Biochemist: The target is an EF-hand domain-containing protein from Gigasporaceae, possibly just one domain of it: MASKLSNEELKKIFNTFDNNGNGKLSYSEIESTVLRTYPEFSSRKKVIMRAYKQADGSKNGYIEIGEFGIFLDSLNHFYELYEIFQKIDKDHDGRINFDDFKKGRKVLKLIDLSEAELKAEFDKIDMNHGGLILFDEFCNYAIKRNIAAQVH

The starting design is a 65-residue minibinder: MTKEEYEKLMAEKFKEIKEKNPGKPVVPLLAKLMFYPYVKELKKASPEERKKIFKEYESNLERLQ

Computed backbone of the complex, before any changes:
């Protein structure tokens, strides 16, 4: 997605976020610009925050031009993952139990796994062994497995 | 092309992009963000120049989709 843009195009877009003109974006600048431009993200602030954290490789609390493409790609990727997560989380309580996980195996591209194999996958994702998968754990799993499903 | 015409065209284009890219919110987001640099040019441009600017913008949008 963002890799299809020239550096010049990325810089122009970056500048629409950079209100102070200081060459780096705070989380506040990122969130406000995304929400102002595309209000639908107001219910998906977790997606914005996750993409920001993914792109902040220096961990200095700012996104610089060299990290901006990663932010844009991550924003789209985590939005798609959030949509998948919500389809699996039938109670919409922000957590996936094993029953939800089994029922979501087609969306997760795990159809060919037995129930025992599915339980093993679930347990790998559920790192705290609380019996529930949180969105951040789901994202970590999906990234490692290169899961990208188109949600319609 | 008048100001009203390009504003209407942009609204229609954005709606089309959203409909063609369900579940990919960065595409319509980028479409709007890519347009902001052209706004000053469009306000100062002649009707013929506006047509050229929109063709350039549309060409850039096709790379995202």
């Amino acid at each position: 997605m963002a890799s299809k843009l020239s550096n010049e195009e990325l810089k122009k877009i970056f500048n629409t976020f950079d209100n102070n003109g200081n060459g780096k974006l705070s989380y506040s600048e990122i969130e406000s610009t995304v929400l102002r431009t595309y209000p639908e993200f107001s219910s998906r602030k977790k997606v914005i925050m996750r993409a920001y954290k993914q792109a902040d490789g220096s961990k200095n609390g700012y996104i610089e031009i060299g990290e901006f493409g990663i932010f844009l790609d991550s924003l789209n990727h985590f939005y798609e993952l959030y949509e998948i997560f919500q389809k699996i989380d039938k109670d919409h309580d922000g957590r996936i139990n094993f029953d939800d996980f089994k029922k979501g195996r087609k969306v997760l591209k795990l159809i060919d796994l037995s129930e025992a194999e599915l339980k093993a996958e679930f347990d790998k994702i559920d790192m705290n062994h609380g019996g529930l998968i949180l969105f951040d754990e789901f994202c970590n799993y999906a990234i490692k497995r290169n899961i990208a499903a188109q949600v319609h | 092309m008048t100001k009203e015409e390009y504003e209407k065209l942009m609204a229609e284009k954005f709606k089309e992009i959203k409909e063609k890219n369900p579940g990919k919110p960065v595409v319509p987001l980028l479409a709007k963000l890519m347009f902001y640099p052209y706004v000053k040019e469009l306000k100062k441009a002649s009707p013929e120049e506006r047509k050229k600017i929109f063709k350039e913008y549309e060409s850039n949008l096709e790379r995202l989709q």

Where do they meet?

Structural biologist: The site is mostly helical. It includes the target's nonpolar L5, I13, F17, V34, L72 and L75, aromatic Y38, F41 and Y79, and charged E9 and K12. The binder's second helix supplies most contacts, with its third reaching the target's N-terminal end. All structures and effects on binding here are a prediction model's estimates, not measurements.

Biochemist: The binder's M34 rests against the target's I13. What does M34->F do?

Structural biologist: The design is level with the start by the score. The ring keeps I13 and also reaches the target's L5 and E9, so there seems to be room for it, but no reward. The start remains the incumbent, the design to beat.

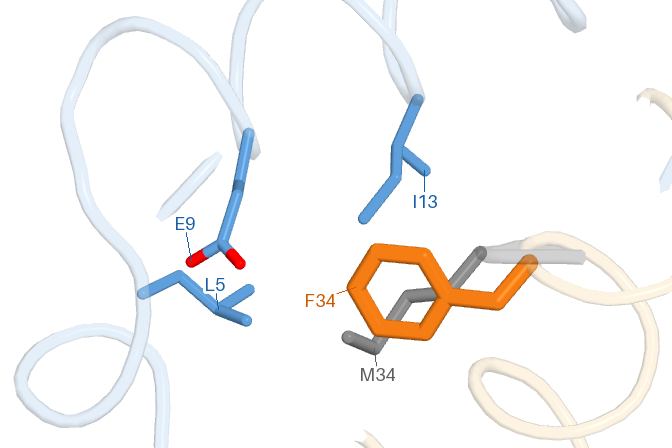
M34->F near the target's L5, E9 and I13, with the old side chain gray, the new one orange and target residues blue. Throughout, dashed lines are the polar contacts of just the one model drawn; some don't hold up in repeat predictions, and the text doesn't count them.

Biochemist: And L64->V, in the third helix, where leucine touches the target's M1 and L5?

Structural biologist: The score is essentially unchanged, and leucine stays. Valine meets the same two residues, so a shorter nonpolar side chain apparently suffices, although a little packing is lost elsewhere.

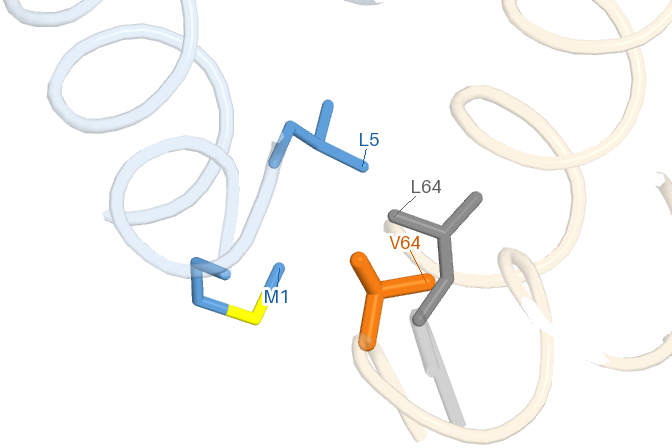
L64->V with the target's M1 and L5.

Biochemist: The binder's G23, in a loop, grazes the target's N76, Y79 and E80. How does G23->K fare?

Structural biologist: It ties with the incumbent and is not kept. Lysine only brushes Y79 and forms no salt bridge with E80, which suggests that its charge goes unused.

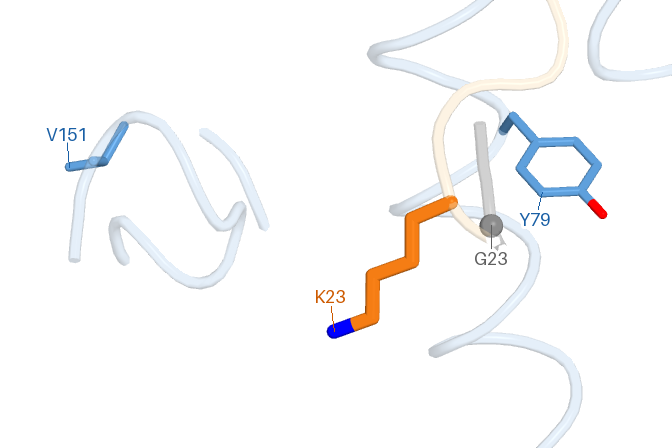
G23->K with the target's Y79 and V151.

Biochemist: Take P28->V with N60->Y. The binder's P28 lies against the target's Y38, and N60, in the third helix, hardly reaches the target's E9.

Structural biologist: This design is superior by the score and becomes the incumbent. Valine keeps the Y38 contact, while tyrosine spreads over the target's L5, E9 and I13. Covering that partly nonpolar patch plausibly helps, but this pair alone cannot assign the credit.

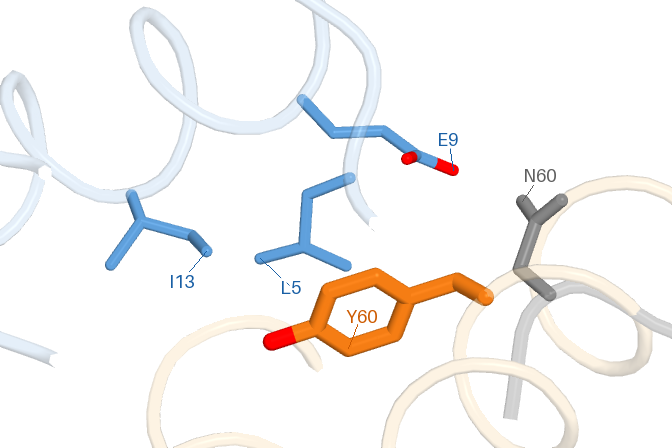
N60->Y with the target's L5, E9 and I13.

Biochemist: What about P37->V? That second-helix proline now just skims the target's T16.

Structural biologist: By the score it is superior, so V37 is carried forward. Valine itself only grazes the target's K12 and T16. Elsewhere, the binder's K18 gains a salt bridge to the target's E40 and L33 settles on the target's I13, while Y60 loses I13. Replacing proline restores a backbone hydrogen-bond donor, so a more regular helix may be the reason.

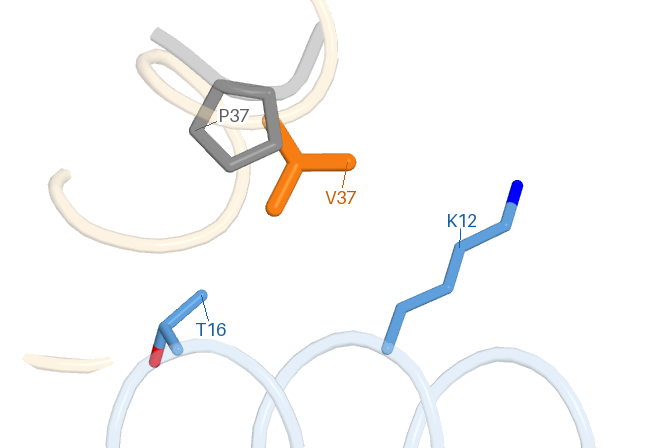
P37->V with the target's K12 and T16.

Biochemist: The binder's Y60 now lies on the target's L5 and E9. What happens with Y60->I?

Structural biologist: The result is inferior by the score. Isoleucine keeps E9 but loses L5, and the binder's L30 loses that leucine too. Being nonpolar seems insufficient here without the ring's reach.

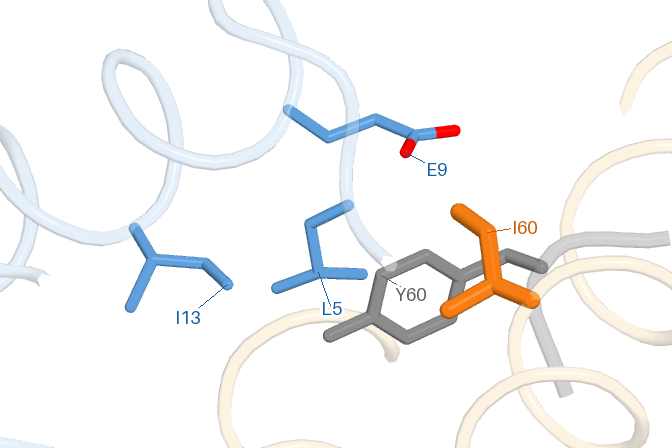
Y60->I with the target's L5, E9 and I13.

Biochemist: And Y60->N, returning that same tyrosine to the starting residue?

Structural biologist: That too is inferior by the score. Asparagine hydrogen-bonds to the target's E9 but leaves L5. Since only this position changes, it shows that tyrosine contributes in the incumbent, probably by spanning both residues.

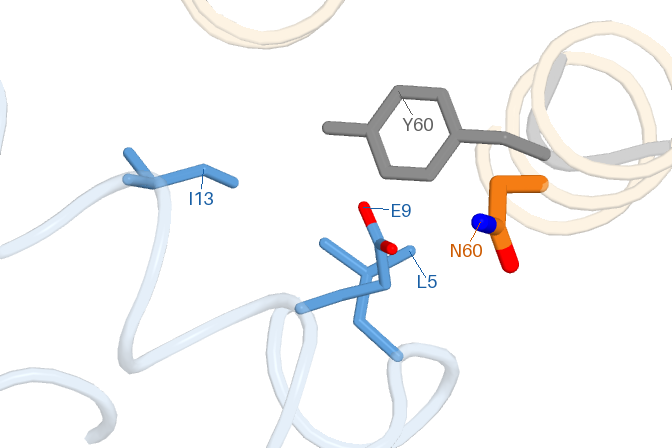
Y60->N with the target's L5, E9 and I13.

Biochemist: Consider L29->T with R63->W. The binder's L29 sits on the target's V34 and T37, while R63 forms a salt bridge with the target's E9 and hydrogen-bonds to its K4 backbone.

Structural biologist: The pair is far inferior by the score, and the model cannot place the binder reliably. Threonine offers less nonpolar surface, and tryptophan cannot make a salt bridge. Either substitution, or both, could be responsible.

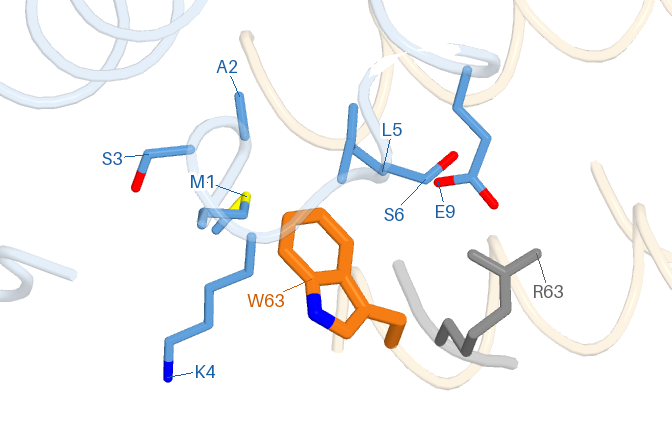
R63->W with the target's N-terminal residues M1 through S6, and E9.

Biochemist: How about E41->G with L64->A? The binder's E41 pairs with the target's K12, and L64 now only brushes the target's M1, K4 and L5.

Structural biologist: By the score, this one is inferior. Glycine makes no lasting contact, alanine skims M1 and K4, and the binder's R63 loses its backbone hydrogen bond. The missing salt bridge is a likely cost, as is glycine's flexibility in a helix, but alanine's share cannot be separated.

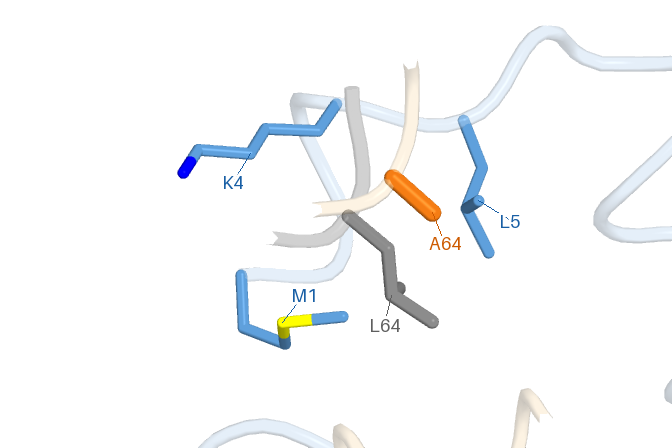
L64->A with the target's M1, K4 and L5.

Biochemist: The binder's L33 nestles among the target's I13, F17 and T37. What comes of L33->Y?

Structural biologist: A design inferior by the score. Tyrosine retains those partners, adds the target's T16 and T33, and hydrogen-bonds to T37 and the T33 backbone. The added contacts don't explain the drop. Perhaps the larger side chain crowds a spot that leucine already fits.

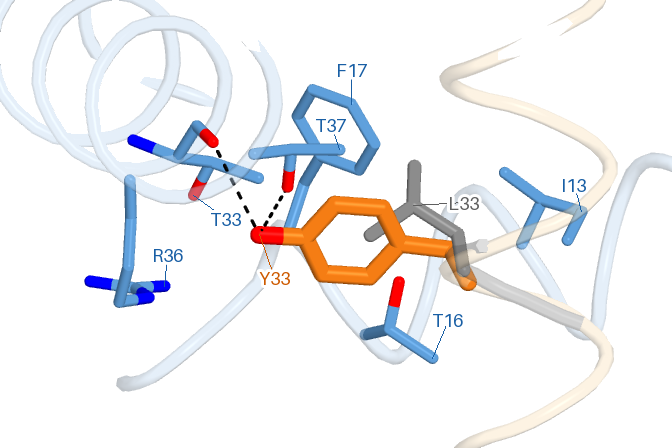
L33->Y with the target's I13, T16, F17, T33, R36 and T37.

Biochemist: And L30->E, where the binder's leucine touches the target's M1, L5, I13 and L72?

Structural biologist: It comes out inferior by the score. Glutamate hydrogen-bonds to the target's S3 and keeps L5, but abandons the other three. The binder's K32 also loses its hydrogen bond to the target's T37 backbone. A charge presumably suits these oily surroundings poorly.

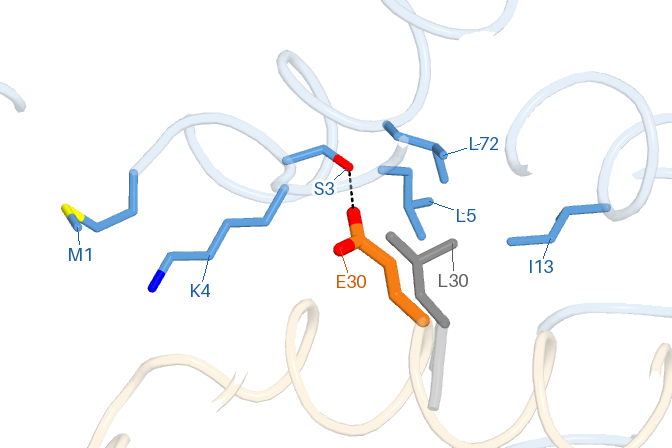
L30->E with the target's M1, S3, K4, L5, I13 and L72.

Biochemist: What of K24->A with Y60->K? The binder's loop residue K24 hardly touches the target's N76, and Y60 covers the target's L5 and E9.

Structural biologist: This design is far inferior by the score, with no dependable binding arrangement to inspect. Lysine might in principle pair with E9, but it lacks the ring's broad face. That fits the other replacements of Y60, though K24->A may contribute.

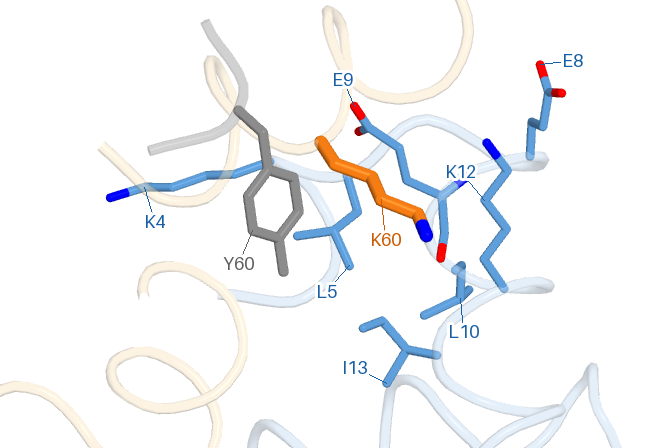
Y60->K laid onto the incumbent's pose, with target residues including L5, E9, K12 and I13.

Biochemist: Now V26->T with K32->H. The binder's V26 contacts the target's L72, L75 and N76, with a backbone hydrogen bond to N76. Its K32 leans on the target's T37 and hydrogen-bonds to that backbone.

Structural biologist: Together they are far inferior by the score, and the binder's placement becomes uncertain. Threonine would put a hydroxyl beside two leucines, and histidine may be too short to make lysine's hydrogen bond. Neither explanation is tested separately.

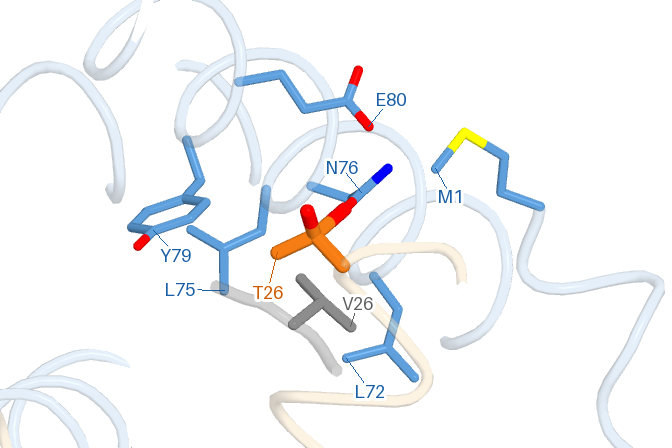
V26->T with target residues including L72, L75 and N76.

Biochemist: The binder's A11, in the first helix, has no stable contact with the target. How does A11->L compare?

Structural biologist: It is superior by the score, and the design becomes the incumbent. Leucine makes no stable target contact either, and the binder loses its K18 salt bridge and L30's contact with the target's L5. The interface doesn't account for the gain. Better packing within the binder is one guess.

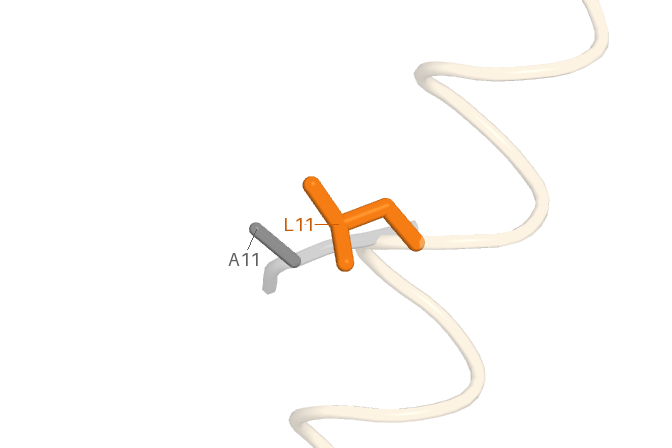
A11->L, with the old binder laid onto the new pose and no target residue close enough to draw.

Biochemist: The binder's L30 now touches the target's M1 and L72. What does L30->Y give?

Structural biologist: By the score, a far inferior design. Tyrosine keeps both partners and hydrogen-bonds to the L72 backbone, but the binder's P25, V26 and M34 each lose a contact. The ring may nudge the helix out of place. Taken with glutamate, this suggests the spot prefers a moderately sized, nonpolar side chain.

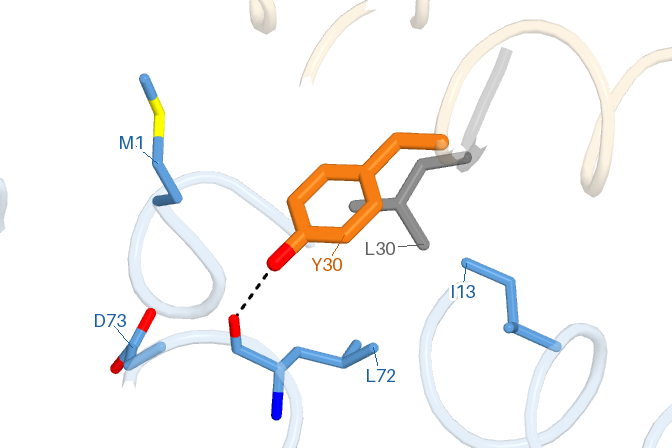
L30->Y with the target's M1, I13, L72 and D73.

Biochemist: And G23->D with P25->D? The binder's G23 skims the target's Y79, and P25 sits against the target's Y38, F41 and Y79.

Structural biologist: The score hardly moves, so the incumbent stands. D25 keeps all three aromatic neighbors and hydrogen-bonds to both tyrosines, while D23 makes a backbone hydrogen bond to Y79. Those bonds may merely repay the cost of drawing charged groups away from water.

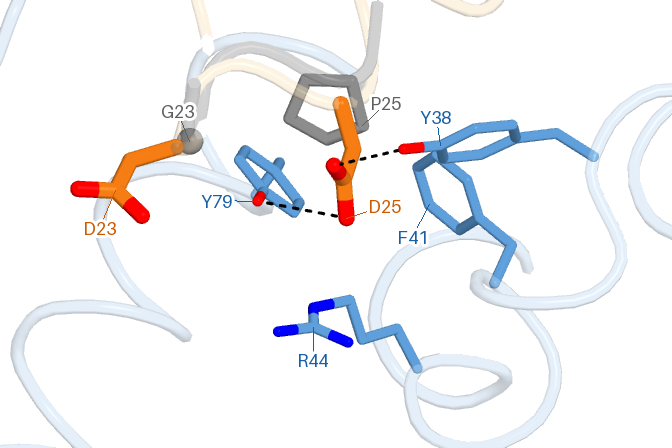
P25->D and G23->D with the target's Y38, F41, R44 and Y79.

Biochemist: Which design is best overall?

Structural biologist: The one carrying A11->L, P28->V, P37->V and N60->Y. It is far superior to the start by the score, and its interface is predicted with confidence: MTKEEYEKLMLEKFKEIKEKNPGKPVVVLLAKLMFYVYVKELKKASPEERKKIFKEYESYLERLQ

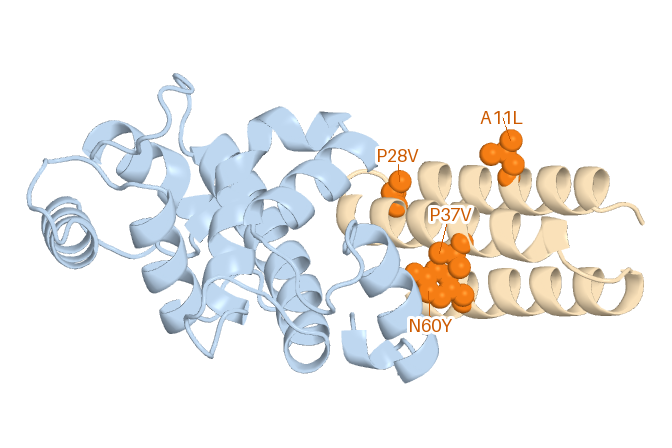
The final complex, with the target pale blue, the binder pale orange and side chains that differ from the start as orange spheres.

Biochemist: So what does this target want from a binder?

Structural biologist: The predictions favor a largely nonpolar face on the binder's second helix. Its P25 and V28 meet the target's Y38, V26 meets L75 and N76, and L29 meets V34 and T37. The clearest preferences are for leucine at binder positions 30, against the target's M1 and L72, and 33, against its I13, F17 and T37. Valine does better than proline at 37, and position 60 favors a tyrosine spanning the target's L5 and E9. Away from the interface, leucine is preferred to alanine at 11.

Around that face, the binder's E41 pairs with the target's K12, R63 with its E9, and K32 bonds to its T37 backbone. These look worth keeping, though each, like V26 and L29, is only replaced alongside another substitution. Binder positions 23, 25, 34 and 64 tolerate some change without gain.

The predictions argue against glutamate at 30, tyrosine at 30 or 33, and smaller side chains at 60. Extra hydrogen bonds do not rescue those designs, and a good fit between nonpolar surfaces appears to matter more.